Fitting a minibinder to a RelE/ParE family toxin

The chemical problem at this site is to cover a mixed surface, where aromatic rings and prolines lie among charged side chains and exposed loop backbone. A binder has to bury the nonpolar parts without depriving the polar groups of partners. The target is a RelE/ParE family toxin from a type II toxin-antitoxin system of an unclassified Adlercreutzia.

The target sequence, possibly one domain of the protein, is: MRPREVLLLDDAIADLRDIRQHIYEVSRSRTVADKYLKRLRYGLRHLDYTAEACPRYRREDGGETPYRFTPLGHYIAFFIVEDDVVKVDRILHSRRDFGRALGGSGLGYN

The starting minibinder, 72 residues long, is: MKLSEEQIKAFARERAEKIVEEMKKEGVPVTPGQHPYAAKAFEEKFPGAAIRDQMEFLFQLAEIIEELEAEQ

The two are predicted to dock like this:
């Protein structure tokens, strides 16, 4: 089996930037924030072989979506698997309302 | 169907212990939430469980695997 290329779409890139900023604000350390982001990116890279093993995301009302998901620390990556690529669309905090975030603006959380 | 936090943690520990044992034998890399049999095992154990409970299971699984590996 050949690995897929893992692509971060624009929204996922923005999510990572926001996560880095949040970790920096709570830790007051660029080193801590950078190390946290490095671990998230490492987990995303592994989707090259593992994406089809990840569970499919269904809305709470049972509605189908094109997304699969995997946890990355306190966050969840949502992605779509295609023939040769994995497209990572969002990286959201685990306490978010994913139905709204994936279809529009998310609700508040912790 | 909603599951209690205790049910989720208990099953996550059971699965984490099996995964860590498998890693010791075969050196299988463990990436939280990406292990192919964990999600399937949860769905078989708790059919119809809410998606948020499955997500919580996978988070707990990752944390417990890290705890077990740190004991090595």
């Amino acid at each position: 089996m050949r690995p897929r290329e893992v692509l971060l779409l624009d929204d996922a890139i923005a999510d990572l930037r926001d996560i880095r900023q949040h970790i920096y604000e709570v830790s007051r350390s660029r080193t801590v924030a950078d190390k946290y982001l490095k671990r998230l990116r490492y987990g995303l890279r592994h989707l090259d072989y593992t994406a089809e093993a990840c569970p499919r995301y269904r809305r709470e009302d049972g509605g189908e979506t094109p997304y699969r998901f995997t946890p990355l620390g306190h966050y969840i990556a949502f992605f779509i698997v295609e023939d040769d690529v994995v497209k990572v669309d969002r990286i959201l905090h685990s306490r978010r309302d994913f139905g709204r975030a994936l279809g529009g603006s998310g609700l508040g959380y912790n | 169907m909603k599951l209690s936090e205790e049910q989720i943690k208990a099953f996550a520990r059971e699965r984490a212990e099996k995964i860590v044992e498998e890693m010791k034998k075969e050196g299988v890399p463990v990436t939280p939430g990406q292990h192919p049999y964990a999600a399937k095992a949860f769905e078989e154990k708790f059919p119809g469980a809410a998606i948020r409970d499955q997500m919580e299971f996978l988070f707990q699984l990752a944390e417990i695997i890290e705890e077990l590996e740190a004991e090595q």

Nothing here is measured experimentally; structures and binding effects alike are computational predictions. Each trial mutates the incumbent, the best binder so far, and is compared with it.

1. P36D, in helix 2, is expected to hurt. The binder's Pro36 only grazes target Ala53, yet with aspartate there the binder cannot be placed reliably. A charge may be unwelcome beside this nonpolar spot, or the helix may depend on proline's constrained backbone.

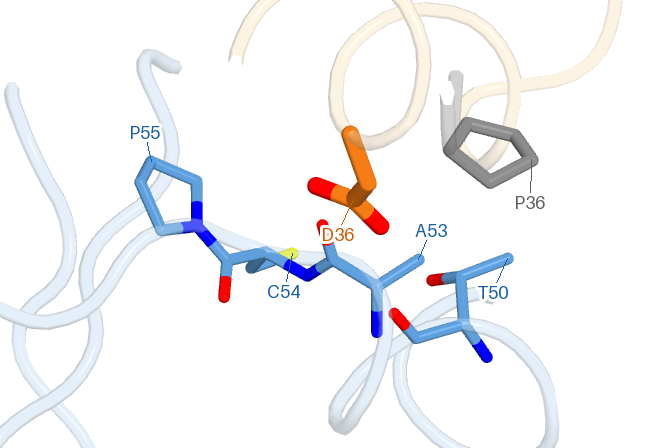
P36D is overlaid on the earlier pose near target Thr50, Ala53, Cys54 and Pro55, with the old side chain gray, the new one orange and target residues blue. Only one of the repeated predictions is pictured each time, with dashes for its possible hydrogen bonds; some don't hold up in repeat predictions, and the text doesn't count them.

2. With I51Y, in helix 3, predicted binding is reduced. The isoleucine rests against target Tyr57 and Phe69, whereas the variant has no dependable binding geometry. Tyrosine is plausibly too bulky for the space beside those rings.

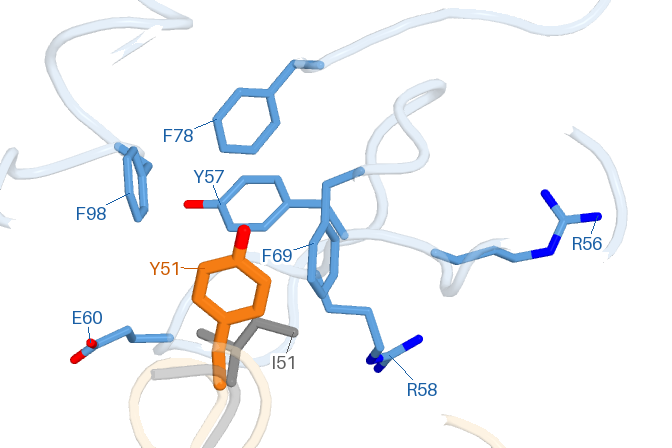
I51Y is overlaid on the earlier pose near target Tyr57, Arg58, Glu60 and Phe69.

3. T31Q, P36N and R52Y together give a predicted loss. The binder's loop residue Thr31 and its Pro36 make only glancing contacts, but its Arg52, in helix 3, hydrogen-bonds to the backbone of target Ser94 and Arg96. Tyrosine cannot reproduce arginine's array of donors, a possible cause, though the variant's placement is too uncertain to tell.

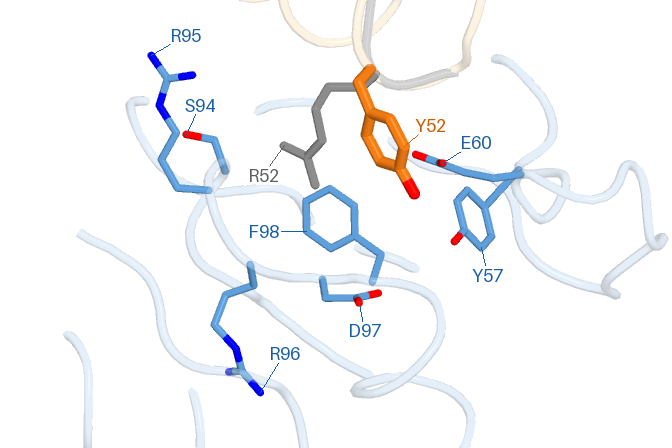
R52Y is overlaid on the earlier pose near target Glu60, Ser94, Arg96 and Phe98.

4. E43K, in helix 2, is expected to hurt. The glutamate merely brushes target Pro55, but reversing its charge leaves the complex poorly defined. So light a contact does not explain the result.

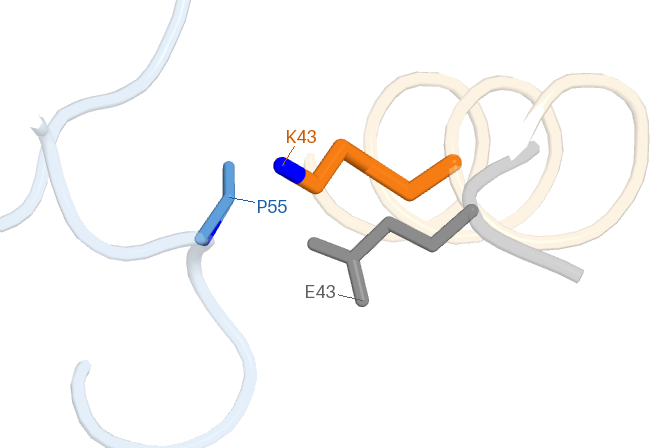
E43K is shown beside target Pro55.

5. Combining E43H, R52E and F59I reduces predicted binding, and no clear arrangement emerges. Glutamate cannot donate the hydrogen bonds that binder Arg52 makes to the target backbone, and isoleucine removes the helix 3 ring lying against target His74. Either could matter, as could the histidine.

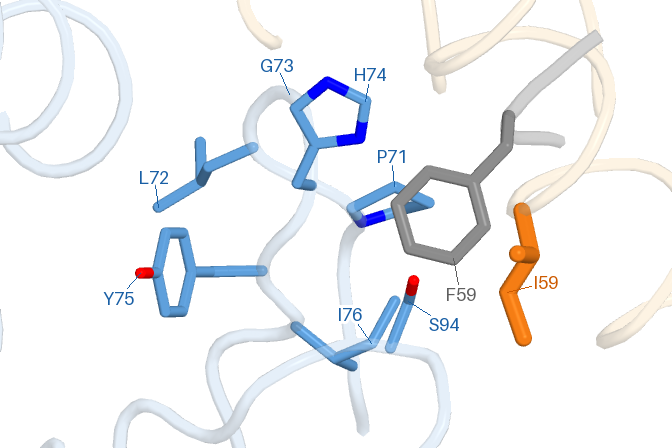
F59I is shown with target Pro71, His74, Ile76 and Ser94.

6. Q34S, E43A and L58A bring a predicted loss. In the incumbent, Gln34 of helix 2 hydrogen-bonds to the backbone of target Gly43, and Leu58 of helix 3 covers target Phe69 and Pro71. All three replacements are shorter, and lost reach and nonpolar surface may be why the variant does not dock convincingly.

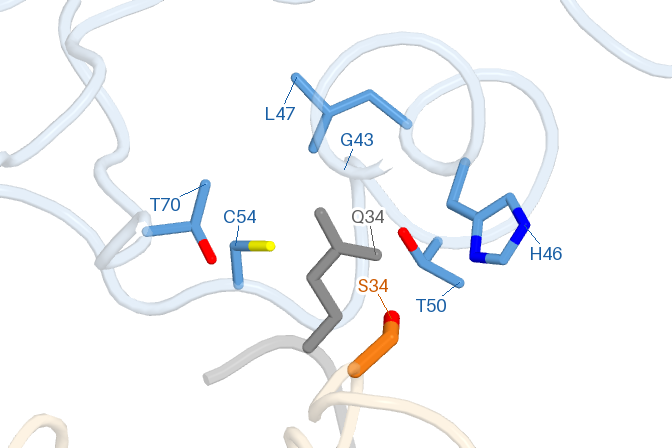
Q34S is overlaid on the earlier pose near target Gly43, His46 and Leu47.

7. I51E, L58W and F59N are expected to hurt. The original helix 3 residues together meet target Tyr57, Phe69, Pro71 and His74; their replacements cannot be located with confidence. Putting a charge and an amide on this hydrophobic face probably makes it costlier to bury, while tryptophan's own effect is unresolved.

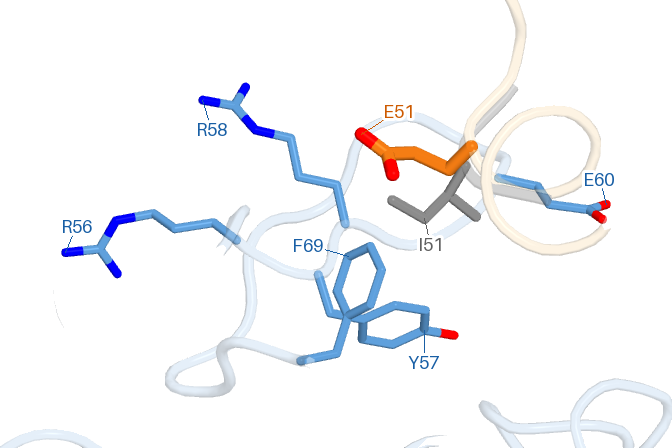
I51E is shown with target Tyr57, Arg58, Glu60 and Phe69.

8. L58F gives a predicted gain and is carried forward. Leucine lies against target Phe69 and Pro71, while phenylalanine meets Pro71 and Ile76, suggesting that a flat ring suits this strand surface. The binder's Thr31, Pro32 and His35 also pick up target Tyr42, Leu72 and Pro71, respectively, although its Gln54 leaves target Phe69 and its Met55 leaves target Tyr57.

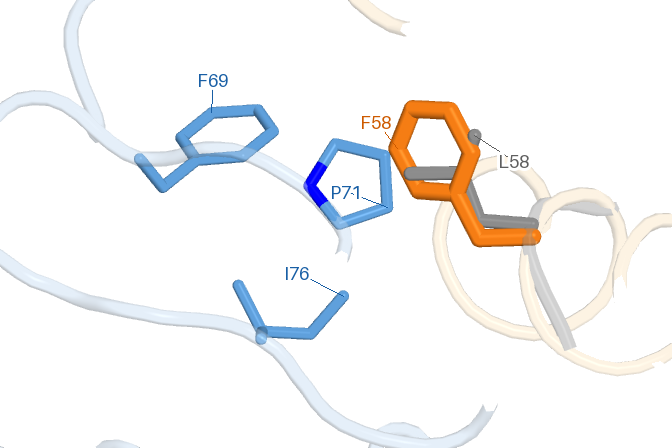
L58F is shown with target Phe69, Pro71 and Ile76, the old binder overlaid on the new pose.

9. With P32V, F59Q and E63H, predicted binding is reduced. The binder's Phe59, now against target His74, His93 and Arg95, gives way to a glutamine that hydrogen-bonds to target Ser94. Valine loses proline's contacts with target Gly43 and Leu72, and histidine loses glutamate's hydrogen bond to target His74. The binder shifts, and its new contacts apparently fail to repay those surrendered.

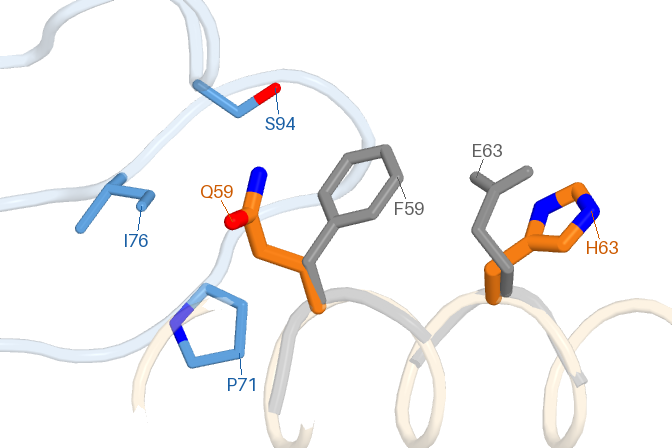
F59Q and E63H are shown with target Pro71, Ile76 and Ser94, the old binder overlaid on the new pose.

10. Q34E, I51S and Q54L are expected to help, and all join the incumbent. The binder's Ser51 keeps target Tyr57, exchanges Glu60 for Phe69 and hydrogen-bonds to the backbone of Arg58. Its Leu54 settles against target Pro55 and Phe69, where glutamine only skimmed the latter. Neither residue at binder position 34 holds a steady contact, so the likelier contributors are a small hydroxyl beside backbone and a hydrocarbon beside rings.

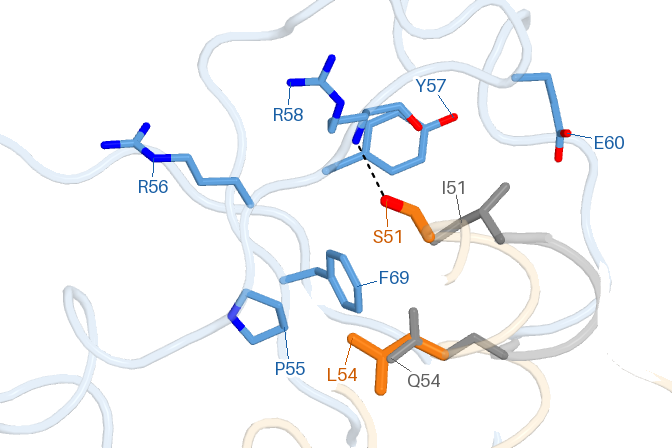
I51S and Q54L are shown with target Pro55, Tyr57, Arg58 and Phe69.

11. G33A, H35I and A62L improve predicted binding and are kept. Isoleucine takes over histidine's contact with target Pro71 from helix 2, and leucine reaches the same proline from helix 3, where alanine only brushed target Gly73. The binder's Ala33 remains peripheral, while its Phe58 and Phe59 gain target Pro55 and Ile76, respectively. Better nonpolar coverage may outweigh a lost salt bridge to target Arg95 and a lost hydrogen bond to His74.

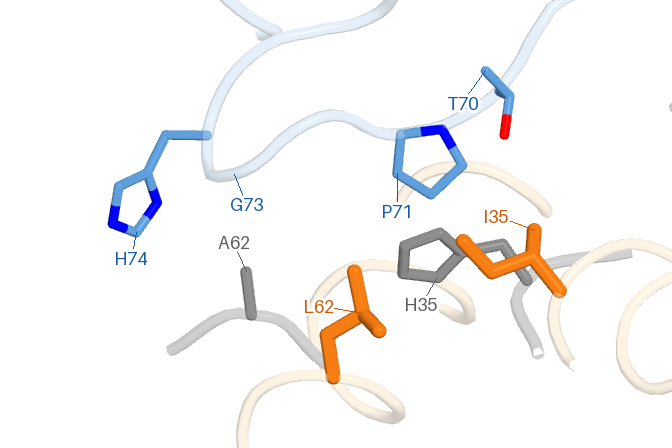
H35I and A62L are shown with target Thr70, Pro71, Gly73 and His74.

12. V28R, A39G and L61A yield a predicted gain and are carried forward. None of the new residues steadily touches the target, and glycine gives up alanine's contact with target Pro55. However, binder Pro36 gains target His46 and Cys54, and binder Tyr37 gains target Ala53. Removing a methyl group may let helix 2 settle closer, though that mutation is not tested alone.

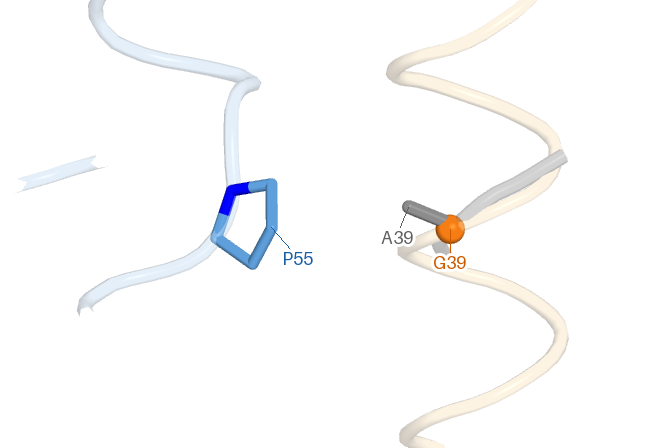
A39G is shown beside target Pro55.

13. For T31S, A33S and E66D, the result is a predicted loss. Both serines only skim target His46, and the shorter aspartate loses glutamate's faint contact with target Arg39. Binder Pro32 gains target Tyr42 as binder Pro36 leaves target His46. These small exchanges offer no clear explanation.

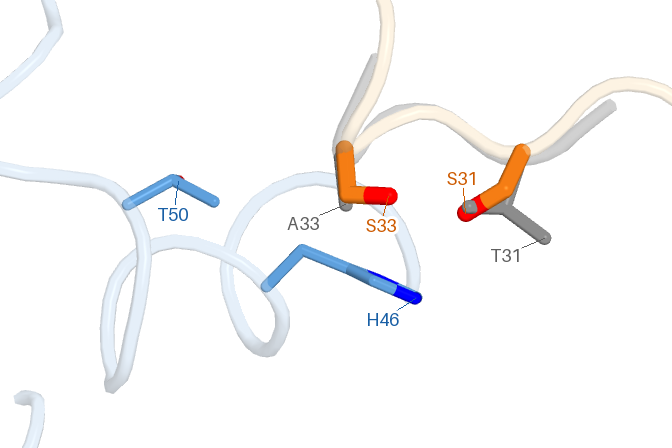
A33S and T31S are shown with target His46 and Thr50.

14. P29K is expected to help and enters the incumbent. Neither proline nor lysine at this loop position makes a lasting target contact. Nearby, binder Pro32 gains target Tyr42 and Gly43, while binder Pro36 leaves target His46. A freer loop might seat helix 2 better, but a similar exchange accompanies the predicted loss in trial 13, so the cause is uncertain.

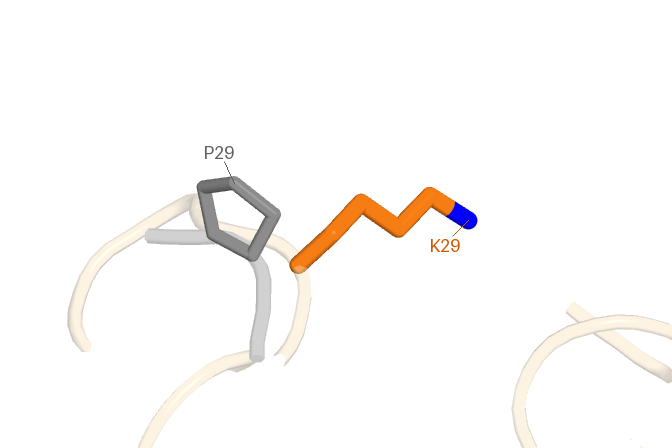
P29K is shown with no target residue close enough to be drawn.

15. With I35F, M55I and F58W, predicted binding is sharply reduced. The binder's Met55 reaches target Tyr57, Phe69, Ile76, Phe78 and Phe98; the shorter, branched isoleucine loses Tyr57 and Phe78 while adding Ser94. Phenylalanine retains target Pro71 and tryptophan adds Thr70 and Ile76, but the binder shifts and its Pro32 leaves target Tyr42, Gly43 and His46. Larger rings may displace helix 2 while isoleucine underfills the aromatic cluster.

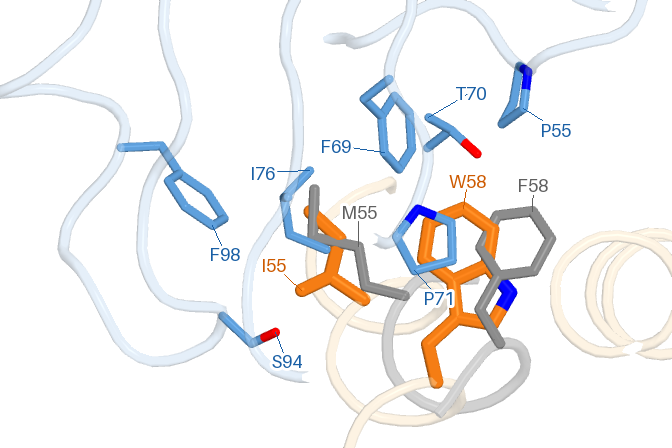
M55I and F58W are shown with target Pro55, Phe69, Pro71, Ile76 and Phe98.

16. P32D, Y37L and R52M produce a large predicted loss. Methionine stays near target Glu60 and Phe98 but cannot make arginine's salt bridge to Glu60 or its hydrogen bonds to the Ser94 and Arg96 backbone. Aspartate trades proline's contacts for a salt bridge to target Arg39, and leucine loses target Ala53. The binder shifts, drawing its Pro36 and Lys40 off that alanine too. New ion pairs seem unable to offset disruption along both helices.

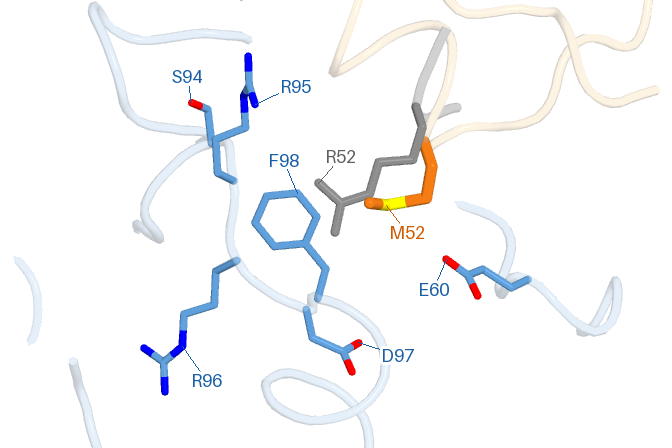
R52M is shown with target Glu60, Ser94, Arg96 and Phe98.

17. P36I is expected to hurt. Isoleucine keeps proline's contacts with target Ala53 and Cys54 and adds Thr50, but binder Ile35 and Phe59 both lose target Pro71. Since aspartate also brings a predicted loss here, proline's compact shape or backbone constraint probably matters more than hydrophobicity alone.

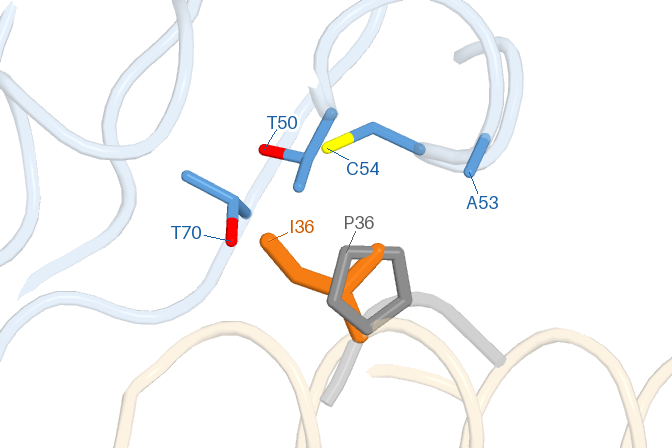
P36I is shown with target Thr50, Ala53, Cys54 and Thr70.

18. A33D, D53V and L54E greatly reduce predicted binding, leaving no trustworthy model of the complex. Glutamate puts a charge where binder Leu54 covers target Pro55 and Phe69, the most obvious chemical mismatch. The binder's Ala33 only grazes target His46 and Thr50, and its Asp53 has no steady partner on the target, but those mutations may contribute too.

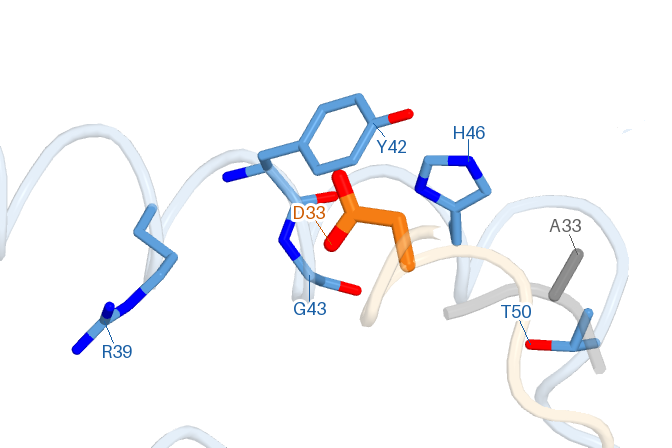
A33D is overlaid on the earlier pose near target Tyr42, Gly43, His46 and Thr50.

The best design overall comes from trial 14, with predicted binding greatly improved over the start. It carries V28R, P29K, G33A, Q34E, H35I, A39G, I51S, Q54L, L58F, L61A and A62L.

Its sequence is: MKLSEEQIKAFARERAEKIVEEMKKEGRKVTPAEIPYAGKAFEEKFPGAASRDLMEFFFQALEIIEELEAEQ

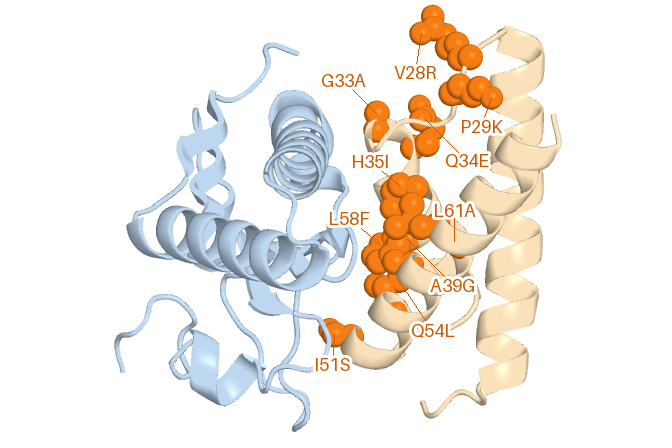
The final complex is shown with the target pale blue, the binder pale orange and side chains that differ from the start as orange spheres.

The predictions favor a hydrophobic face on binder helix 3: Leu54 over target Pro55 and Phe69, a flexible Met55 among the target's aromatic rings, and Phe58, Phe59 and Leu62 around target Pro71. Of these, only phenylalanine at 58 is supported by an isolated mutation. At one end of that face they favor polar side chains that engage backbone, with a small Ser51 bonding to target Arg58, and Arg52 bonding to target Ser94 and Arg96 while pairing with target Glu60.

On binder helix 2, they favor Pro32 against the target helix bearing Tyr42 and His46, a nonpolar Ile35 on target Pro71, and Pro36, Tyr37 and Lys40 around target Ala53. Lysine at binder position 29, and perhaps glycine at 39, appear to help indirectly. The predictions argue against replacing the binder's Pro36, placing tyrosine at 51 or reversing the charge at 43. Less directly, since these mutations come in groups, they argue against charging the hydrophobic face, removing Arg52, shortening Met55 or enlarging Phe58 to tryptophan.